Q: The target is an actinomycete protein containing a cupin 2 conserved barrel domain, and the binder is a 93-residue minibinder.

Target: MIDQPDTIVTYAKDLEWQPVGPLNDQGKGIFVSLMYGDLETAGPTAFLMKYSAGVTAPPHFHGHDYYAVVVSGRFRHYLQDPDEYEVLTPGSTWFQKGNAVHGDTCVGDEDCVLSIFWPQGFDVTFIEDATP

Starting design: GVEEIVEEIYRLAEEYERELRRLLKQAVRLFKFVFDQADDEDKKALKKLLKEFLKLVKKGDITPEEVRKFHRKFRDFYKKIMRKAREEEEEEQ

In silico complex, binder last:
Amino acid sequence: MIDQPDTIVTYAKDLEWQPVGPLNDQGKGIFVSLMYGDLETAGPTAFLMKYSAGVTAPPHFHGHDYYAVVVSGRFRHYLQDPDEYEVLTPGSTWFQKGNAVHGDTCVGDEDCVLSIFWPQGFDVTFIEDATP
Amino acid sequence: GVEEIVEEIYRLAEEYERELRRLLKQAVRLFKFVFDQADDEDKKALKKLLKEFLKLVKKGDITPEEVRKFHRKFRDFYKKIMRKAREEEEEEQ
């Protein structure tokens, strides 16, 4: 059995997106495309996250810290007040401490894509119950 | 104690189907988050709720709606804690 090749390229059009929550009637929601690691187990994890235009992640927290950069779109990240920080444009970065409630919104008419790194792994807990 | 019950629910969750397993683990994570911030009175109430939750999870027939019901009960404690904290800040000002 051979290990991975020296390099692996995945073009944007070939990315596989999986939903990470409910979708509305138009198929809008939040999606993940994994780059490294695992969505269900501990350990370093990196993925792209796509918010459909206008989608909000309601108040939630994670068990661990993360670091993020905006790849495309216009994005808001906040602890309580949606406009407590300026709109994040491509190239903007942020750190989010684990076990701290925050919210996120993709603003405007275009989808938002983020690249997120989780040194200790990904999980998510919404304050409100998840709907089917 | 509480930690032992939490770990048992995590272990039992692995025996459920993927969607219900995800709901179970999320509810437990919310419980832990709220419990750590609760005062002694609320900790006692939360522990009793967790024991009820364990009973249902252990029977092997808990439904998604029952899991959501416990999630909402834990959320209600979170809201109570945040309200108390805000009221205390206002009195000190």
């Amino acid at each position: 059995m051979i290990d991975q090749p020296d390099t692996i390229v995945t073009y944007a059009k070939d990315l596989e997106w999986q939903p990470v929550g409910p979708l509305n009637d138009q198929g809008k929601g939040i999606f993940v495309s994994l780059m490294y690691g695992d969505l269900e187990t501990a350990g370093p994890t990196a993925f792209l996250m796509k918010y459909s235009a206008g989608v909000t992640a309601p108040p939630h927290f994670h068990g661990h810290d993360y670091y993020a950069v905006v790849v495309s779109g216009r994005f808001r990240h906040y602890l309580q007040d949606p406009d407590e920080y300026e709109v994040l444009t491509p190239g903007s970065t942020w750190f989010q401490k684990g076990n701290a409630v925050h919210g996120d919104t993709c603003v405007g008419d275009e989808d938002c894509v983020l690249s997120i790194f989780w040194p200790q792994g990904f999980d998510v807990t919404f304050i409100e119950d998840a709907t089917p | 104690g509480v930690e032992e019950i939490v770990e048992e629910i995590y272990r039992l969750a692995e025996e459920y189907e993927r969607e219900l397993r995800r709901l179970l683990k999320q509810a437990v994570r919310l419980f832990k988050f709220v419990f750590d911030q609760a005062d002694d009175e609320d900790k006692k109430a939360l522990k009793k709720l967790l024991k009820e939750f364990l009973k249902l999870v252990k029977k092997g027939d808990i439904t998604p709606e029952e899991v959501r019901k416990f999630h909402r009960k834990f959320r209600d404690f979170y809201k109570k804690i945040m309200r108390k904290a805000r009221e205390e800040e206002e009195e000190e000002q």

How does the binder sit?

A: Helices 2 and 4 lie against target loops, chiefly the tail from D123 to P132. From helix 2, Q26 and R29 hydrogen-bond to the tail, F33 rests against target F61, N99 and V101, and R18 pairs with target E40. Helix 4 meets the tail through R68, H71, R72, R75, Y78 and K79. All structures and outcomes here are computed predictions, plausible but unconfirmed by measurement.

Q: Binder A85, in helix 4, has no lasting target contact. Does A85L give the target a stronger partner?

A: Yes, a stronger one is predicted, and this mutant becomes the working design. Leucine makes no lasting contact either, so the interface does not explain the gain.

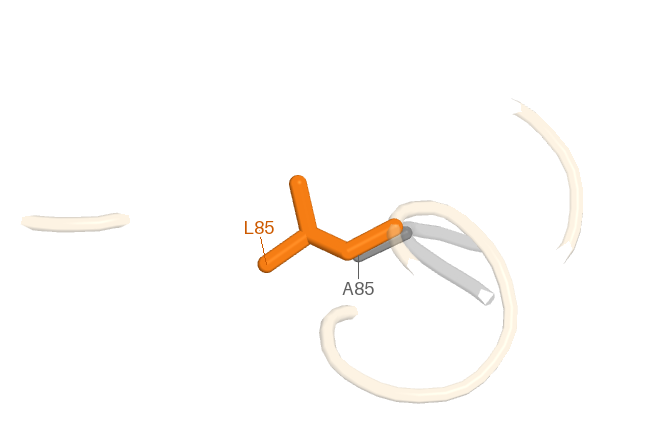
A85L, with no target residue near enough to draw; close-ups show old side chains gray, new ones orange and target residues blue. These views use one predicted model apiece and draw its polar contacts as dashes; the text follows the consensus of the predictions, so the two can differ.

Q: Y78, in helix 4, rests against target I127. With Y78P, would the binder hold on more firmly?

A: No, far less firmly in the model. Proline still meets I127, but binder F33, H71 and R75 each lose a contact. It lacks a backbone NH and probably distorts the helix.

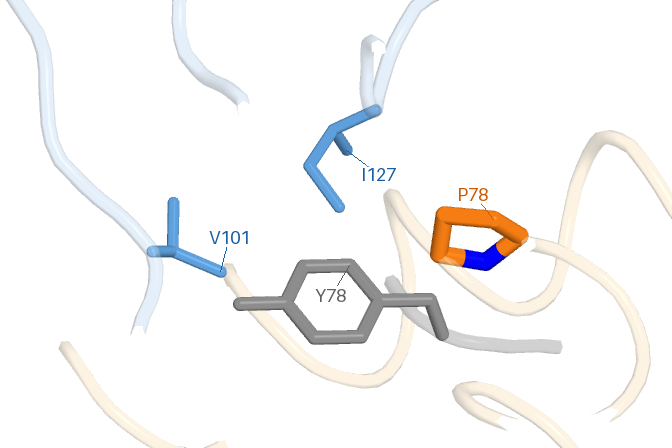
Y78P with target V101 and I127.

Q: R72, in helix 4, lies against target D129 and forms a salt bridge with it. How would binding shift with R72I?

A: Predicted binding hardly shifts, so R72 stays. Isoleucine only grazes target E128 and D129, suggesting that this bridge is dispensable.

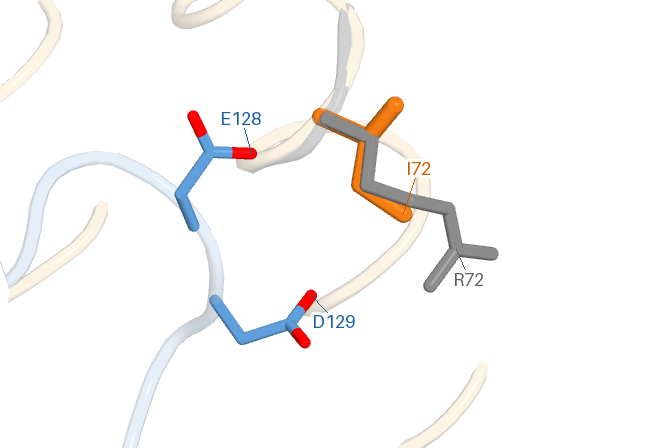
R72I with target E128 and D129.

Q: R21, in helix 2, just brushes target E40. Does R21L favor binding or disfavor it?

A: It strongly disfavors predicted binding. Leucine has no steady contact, and binder Q26 and R29 each lose an interaction with target T125. Removing positive charge near an acidic surface may matter, but the faint original contact hardly explains so large a drop.

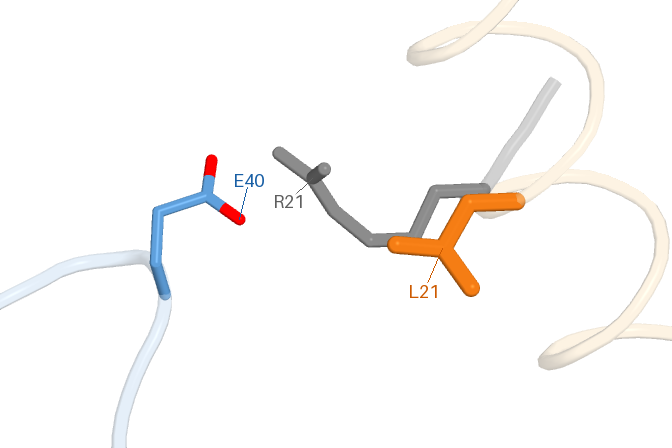
R21L with target E40.

Q: Q26, in helix 2, lies against target T125 and hydrogen-bonds to the F126 backbone. Is binding enhanced in the Q26A mutant?

A: No, it is predicted to diminish. Alanine scarcely reaches T125 and has no amide to bond with the backbone, which probably loosens the tail.

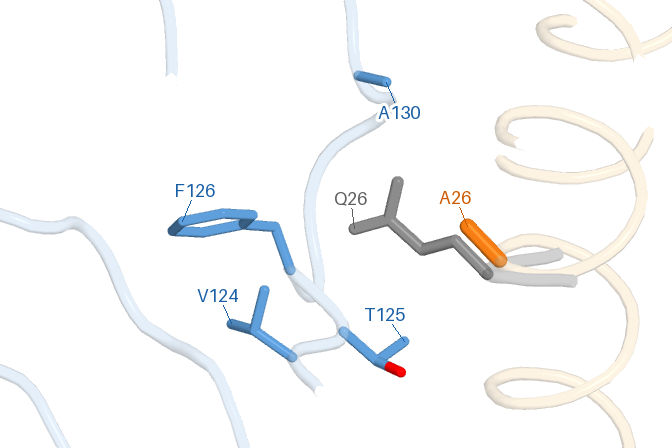
Q26A with target V124, T125, F126 and A130.

Q: F33 nestles against target F61, N99 and V101, while R68 now only skims D129, T131 and P132. What is the expected effect of F33V/R68Y?

A: Binding is expected to fall sharply. The model cannot place this mutant reliably, so its contacts are unknown. Losing the large aromatic ring at 33 is a plausible cause, but the two edits are not separated.

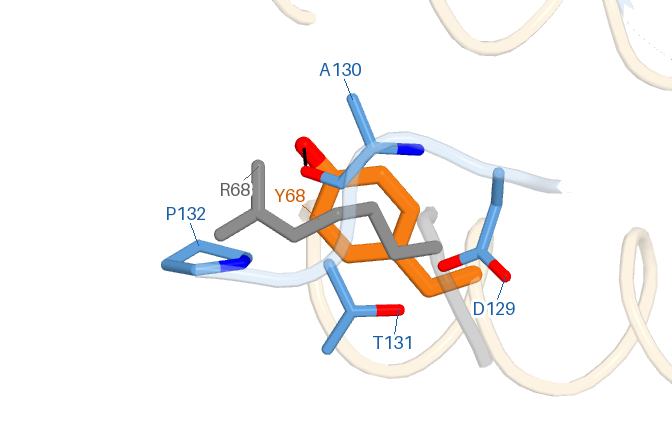
R68Y with target D129, A130, T131 and P132.

Q: R29, in helix 2, lies against target D123 and T125, hydrogen-bonding to T125 and the V124 backbone. Does R29K make a stronger partner?

A: No, a weaker one is predicted. Lysine forms a salt bridge with D123 and still touches T125, but loses both hydrogen bonds. Arginine's broad guanidinium group seems to offer more than charge alone.

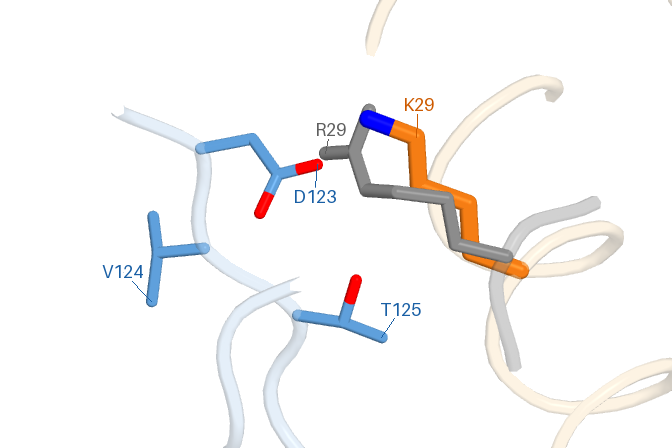
R29K with target D123, V124 and T125.

Q: L30, in helix 2, lightly touches target F61, T125 and I127. Would L30W tighten the hold?

A: No, the modelled hold is much weaker, with no dependable placement of the binder. Tryptophan may be too bulky for the space between helix and target.

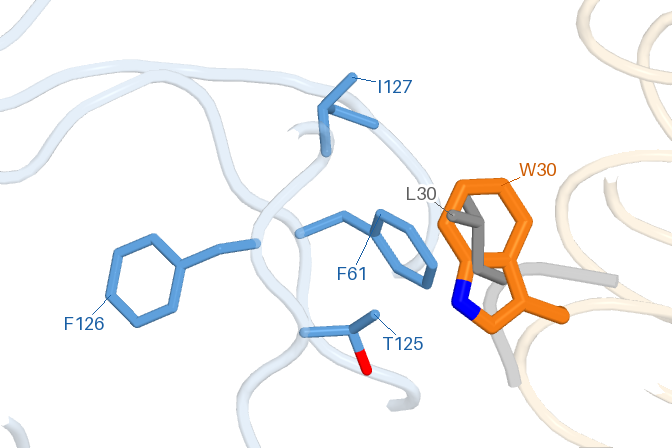
L30W with target F61, T125, F126 and I127.

Q: K79, in helix 4, forms a salt bridge with target E128. How would binding shift with K79Y?

A: It is predicted to strengthen, and K79Y joins A85L in the working design. Tyrosine lies against target I127 and hydrogen-bonds to E128, probably helping by covering a hydrophobic side chain while keeping a polar link. Binder Y78 also reaches target V101, though it does so in several weaker mutants too.

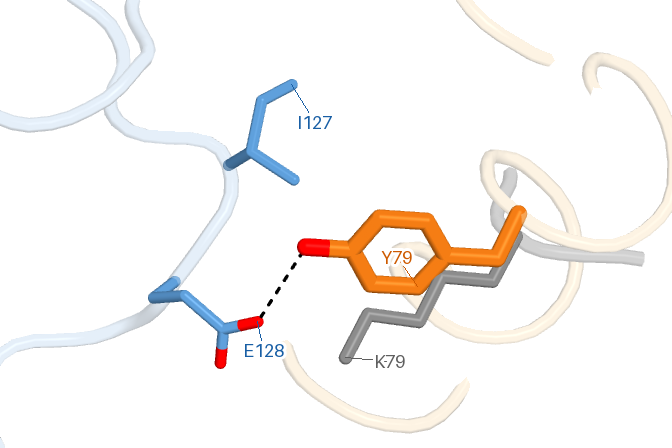
K79Y with target I127 and E128.

Q: Q26 holds target T125 and the F126 backbone, while R72 pairs with D129 and now hydrogen-bonds to T131. Does Q26K/R72K favor binding?

A: It disfavors it, by prediction. K26 turns to target T131 and P132, K72 has no steady contact, and binder R29 loses its hold on V124 and T125. New contacts at the tail's tip apparently fail to repay those losses, though neither edit can be blamed alone.

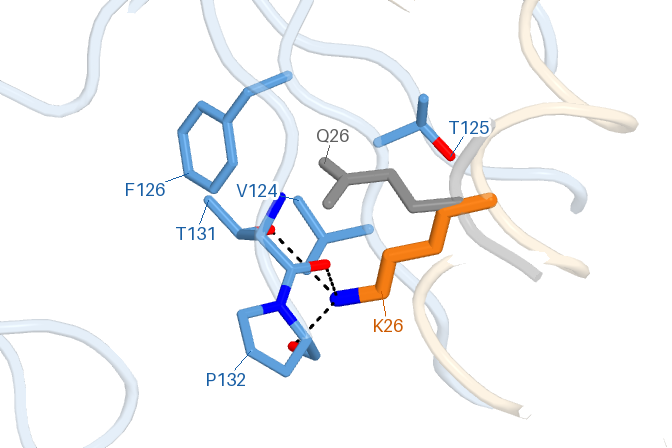
Q26K with target V124, T125, F126, T131 and P132.

Q: L24, in helix 2, makes no regular contact with the target. Does L24I enhance binding?

A: No, modelled binding is essentially unaltered, and L24 stays. Isoleucine is similarly hydrophobic and also stays clear of the target.

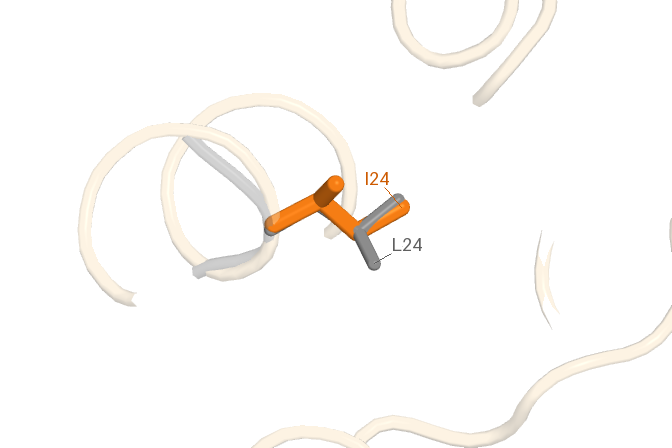
L24I, with no target residue near enough to draw.

Q: E92, at the end of helix 4, has no lasting target contact. What is expected of E92A?

A: No appreciable effect is expected, so it is not kept. Alanine finds no partner either, and this charge seems too remote to matter.

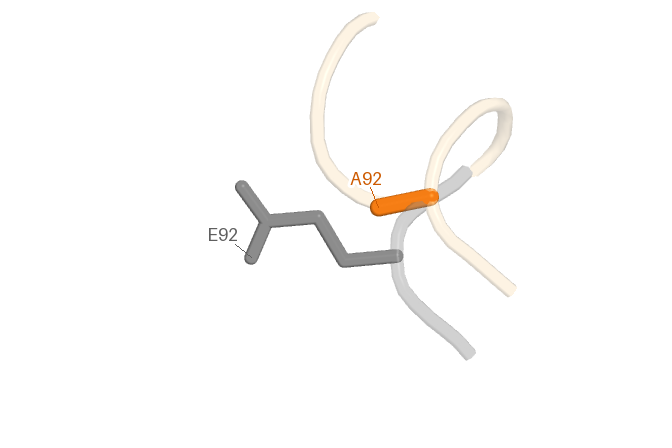
E92A, with no target residue within drawing range.

Q: L56, in helix 3, also lies off the interface. Does L56A give the target a stronger partner?

A: No, an equivalent one in the model, so L56 remains. Alanine adds no contact, and the fold apparently tolerates the smaller side chain.

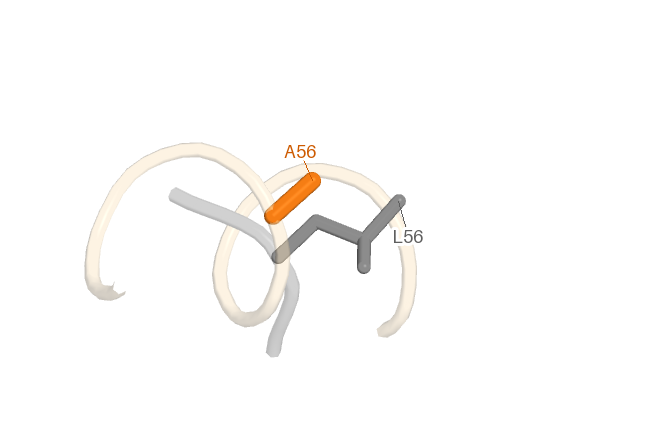
L56A, with no target residue close enough to show.

Q: R68, in helix 4, currently rests against target D129. With R68Q, would the binder hold more firmly?

A: No, about as firmly as before, by prediction, and R68 stays. Glutamine keeps that contact and hydrogen-bonds to the target's A130 backbone, so a neutral polar residue seems adequate here.

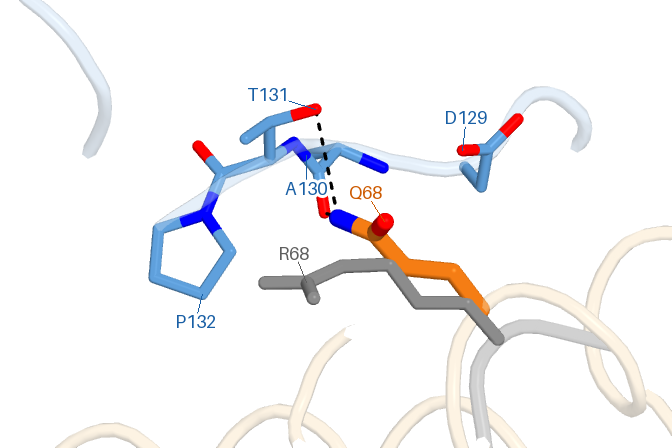
R68Q with target D129, A130, T131 and P132.

Q: Neither I5, in helix 1, nor L23, in helix 2, steadily touches the target. How would binding shift with I5L/L23K?

A: It is predicted to strengthen, and both edits enter the working design. L5 stays off the interface, while K23 forms a salt bridge with target D129 and hydrogen-bonds to T131 and the backbone of T131 and P132. Binder R68 also engages that tip, and R72 releases D129. A lysine anchoring the acidic tail is an appealing explanation, but its share is not isolated.

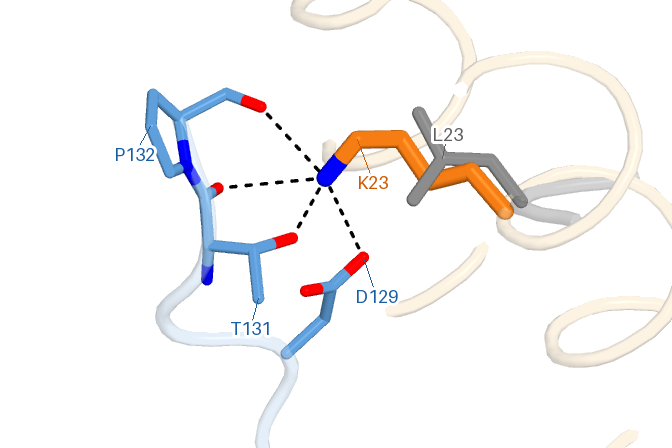
L23K with target D129, T131 and P132.

Q: R29 still holds target D123, V124 and T125. Does R29E favor binding or disfavor it?

A: It heavily disfavors predicted binding. Of those contacts, glutamate keeps only the packing on T125. Binder R18 and R22 also lose salt bridges to target E40, and K23 loses a backbone bond. Glutamate cannot donate arginine's hydrogen bonds and probably repels D123, which would explain why it fares worse than lysine.

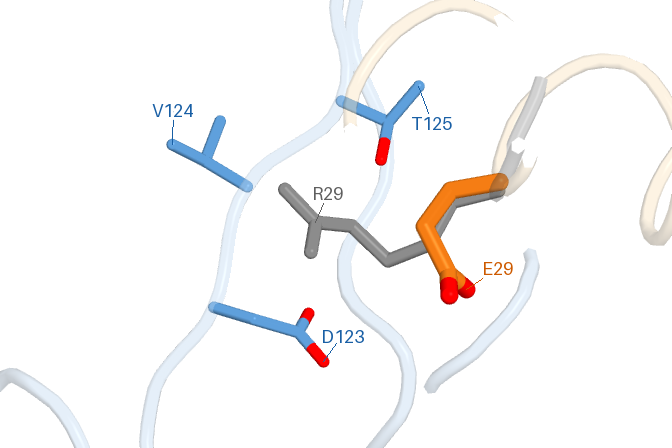
R29E with target D123, V124 and T125.

Q: R18, in helix 2, forms a salt bridge with target E40. Is binding enhanced in the R18Q mutant?

A: No, the prediction is much the same, so R18 is retained. Glutamine only brushes E40, but binder R22, which also pairs with it in the working design, may suffice.

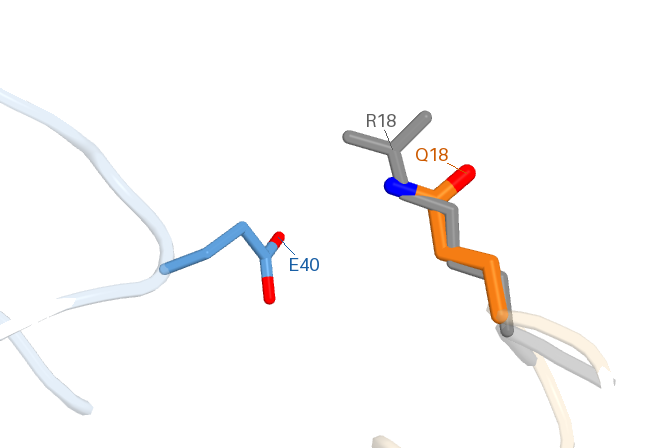
R18Q with target E40.

Q: Y78 lies against target V101 and I127, while Y79 covers I127 and hydrogen-bonds to E128. What is the expected effect of Y78W/Y79Q?

A: Binding is expected to diminish greatly. W78 keeps only I127, Q79 has no lasting contact, and binder R18 and K23 lose their salt bridges. Disturbing the aromatic pair may shift the whole binder, though either edit could be responsible.

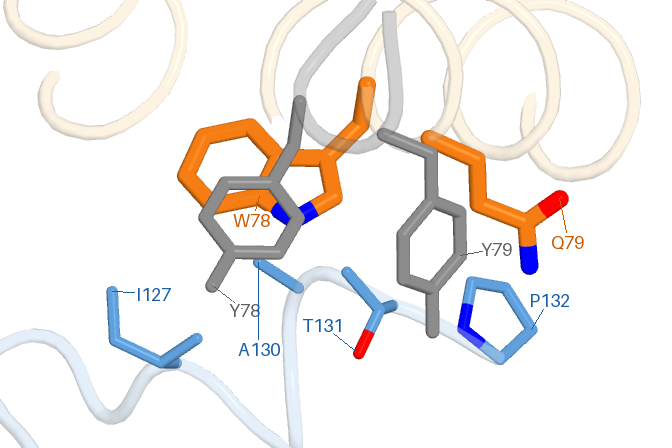
Y78W/Y79Q with target I127, A130, T131 and P132, the old binder overlaid on the new pose.

Q: Which design is best overall?

A: The one carrying I5L/L23K/K79Y/A85L. It is predicted to bind far better than the start, and its interface is modelled with confidence.

Final design: GVEELVEEIYRLAEEYERELRRKLKQAVRLFKFVFDQADDEDKKALKKLLKEFLKLVKKGDITPEEVRKFHRKFRDFYYKIMRKLREEEEEEQ

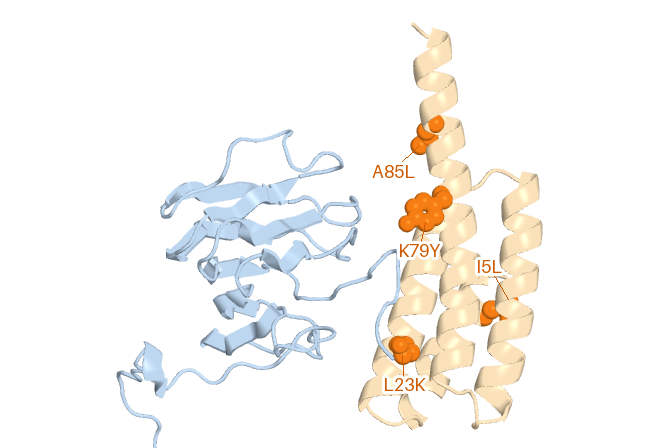
The final complex, with the target pale blue, the binder pale orange and side chains that differ from the start as orange spheres.

Q: What does this target want from a binder?

A: The predictions favor hydrogen-bond donors along its acidic tail: binder Q26 and R29 for target D123 through F126, H71 for the F126 and I127 backbone, R75 for E128, and probably K23 for the tip. They favor aromatic rings beside its hydrophobic residues, with F33 against F61 and V101, and Y78 and Y79 over I127. Binder positions 18, 68 and 72 each tolerate a neutral replacement, while R21 and L85 are favored for reasons the contacts leave unclear.

They argue against shortening Q26, putting lysine or especially glutamate at 29, crowding position 30 with tryptophan, placing proline at 78, or swapping both tyrosines for tryptophan and glutamine.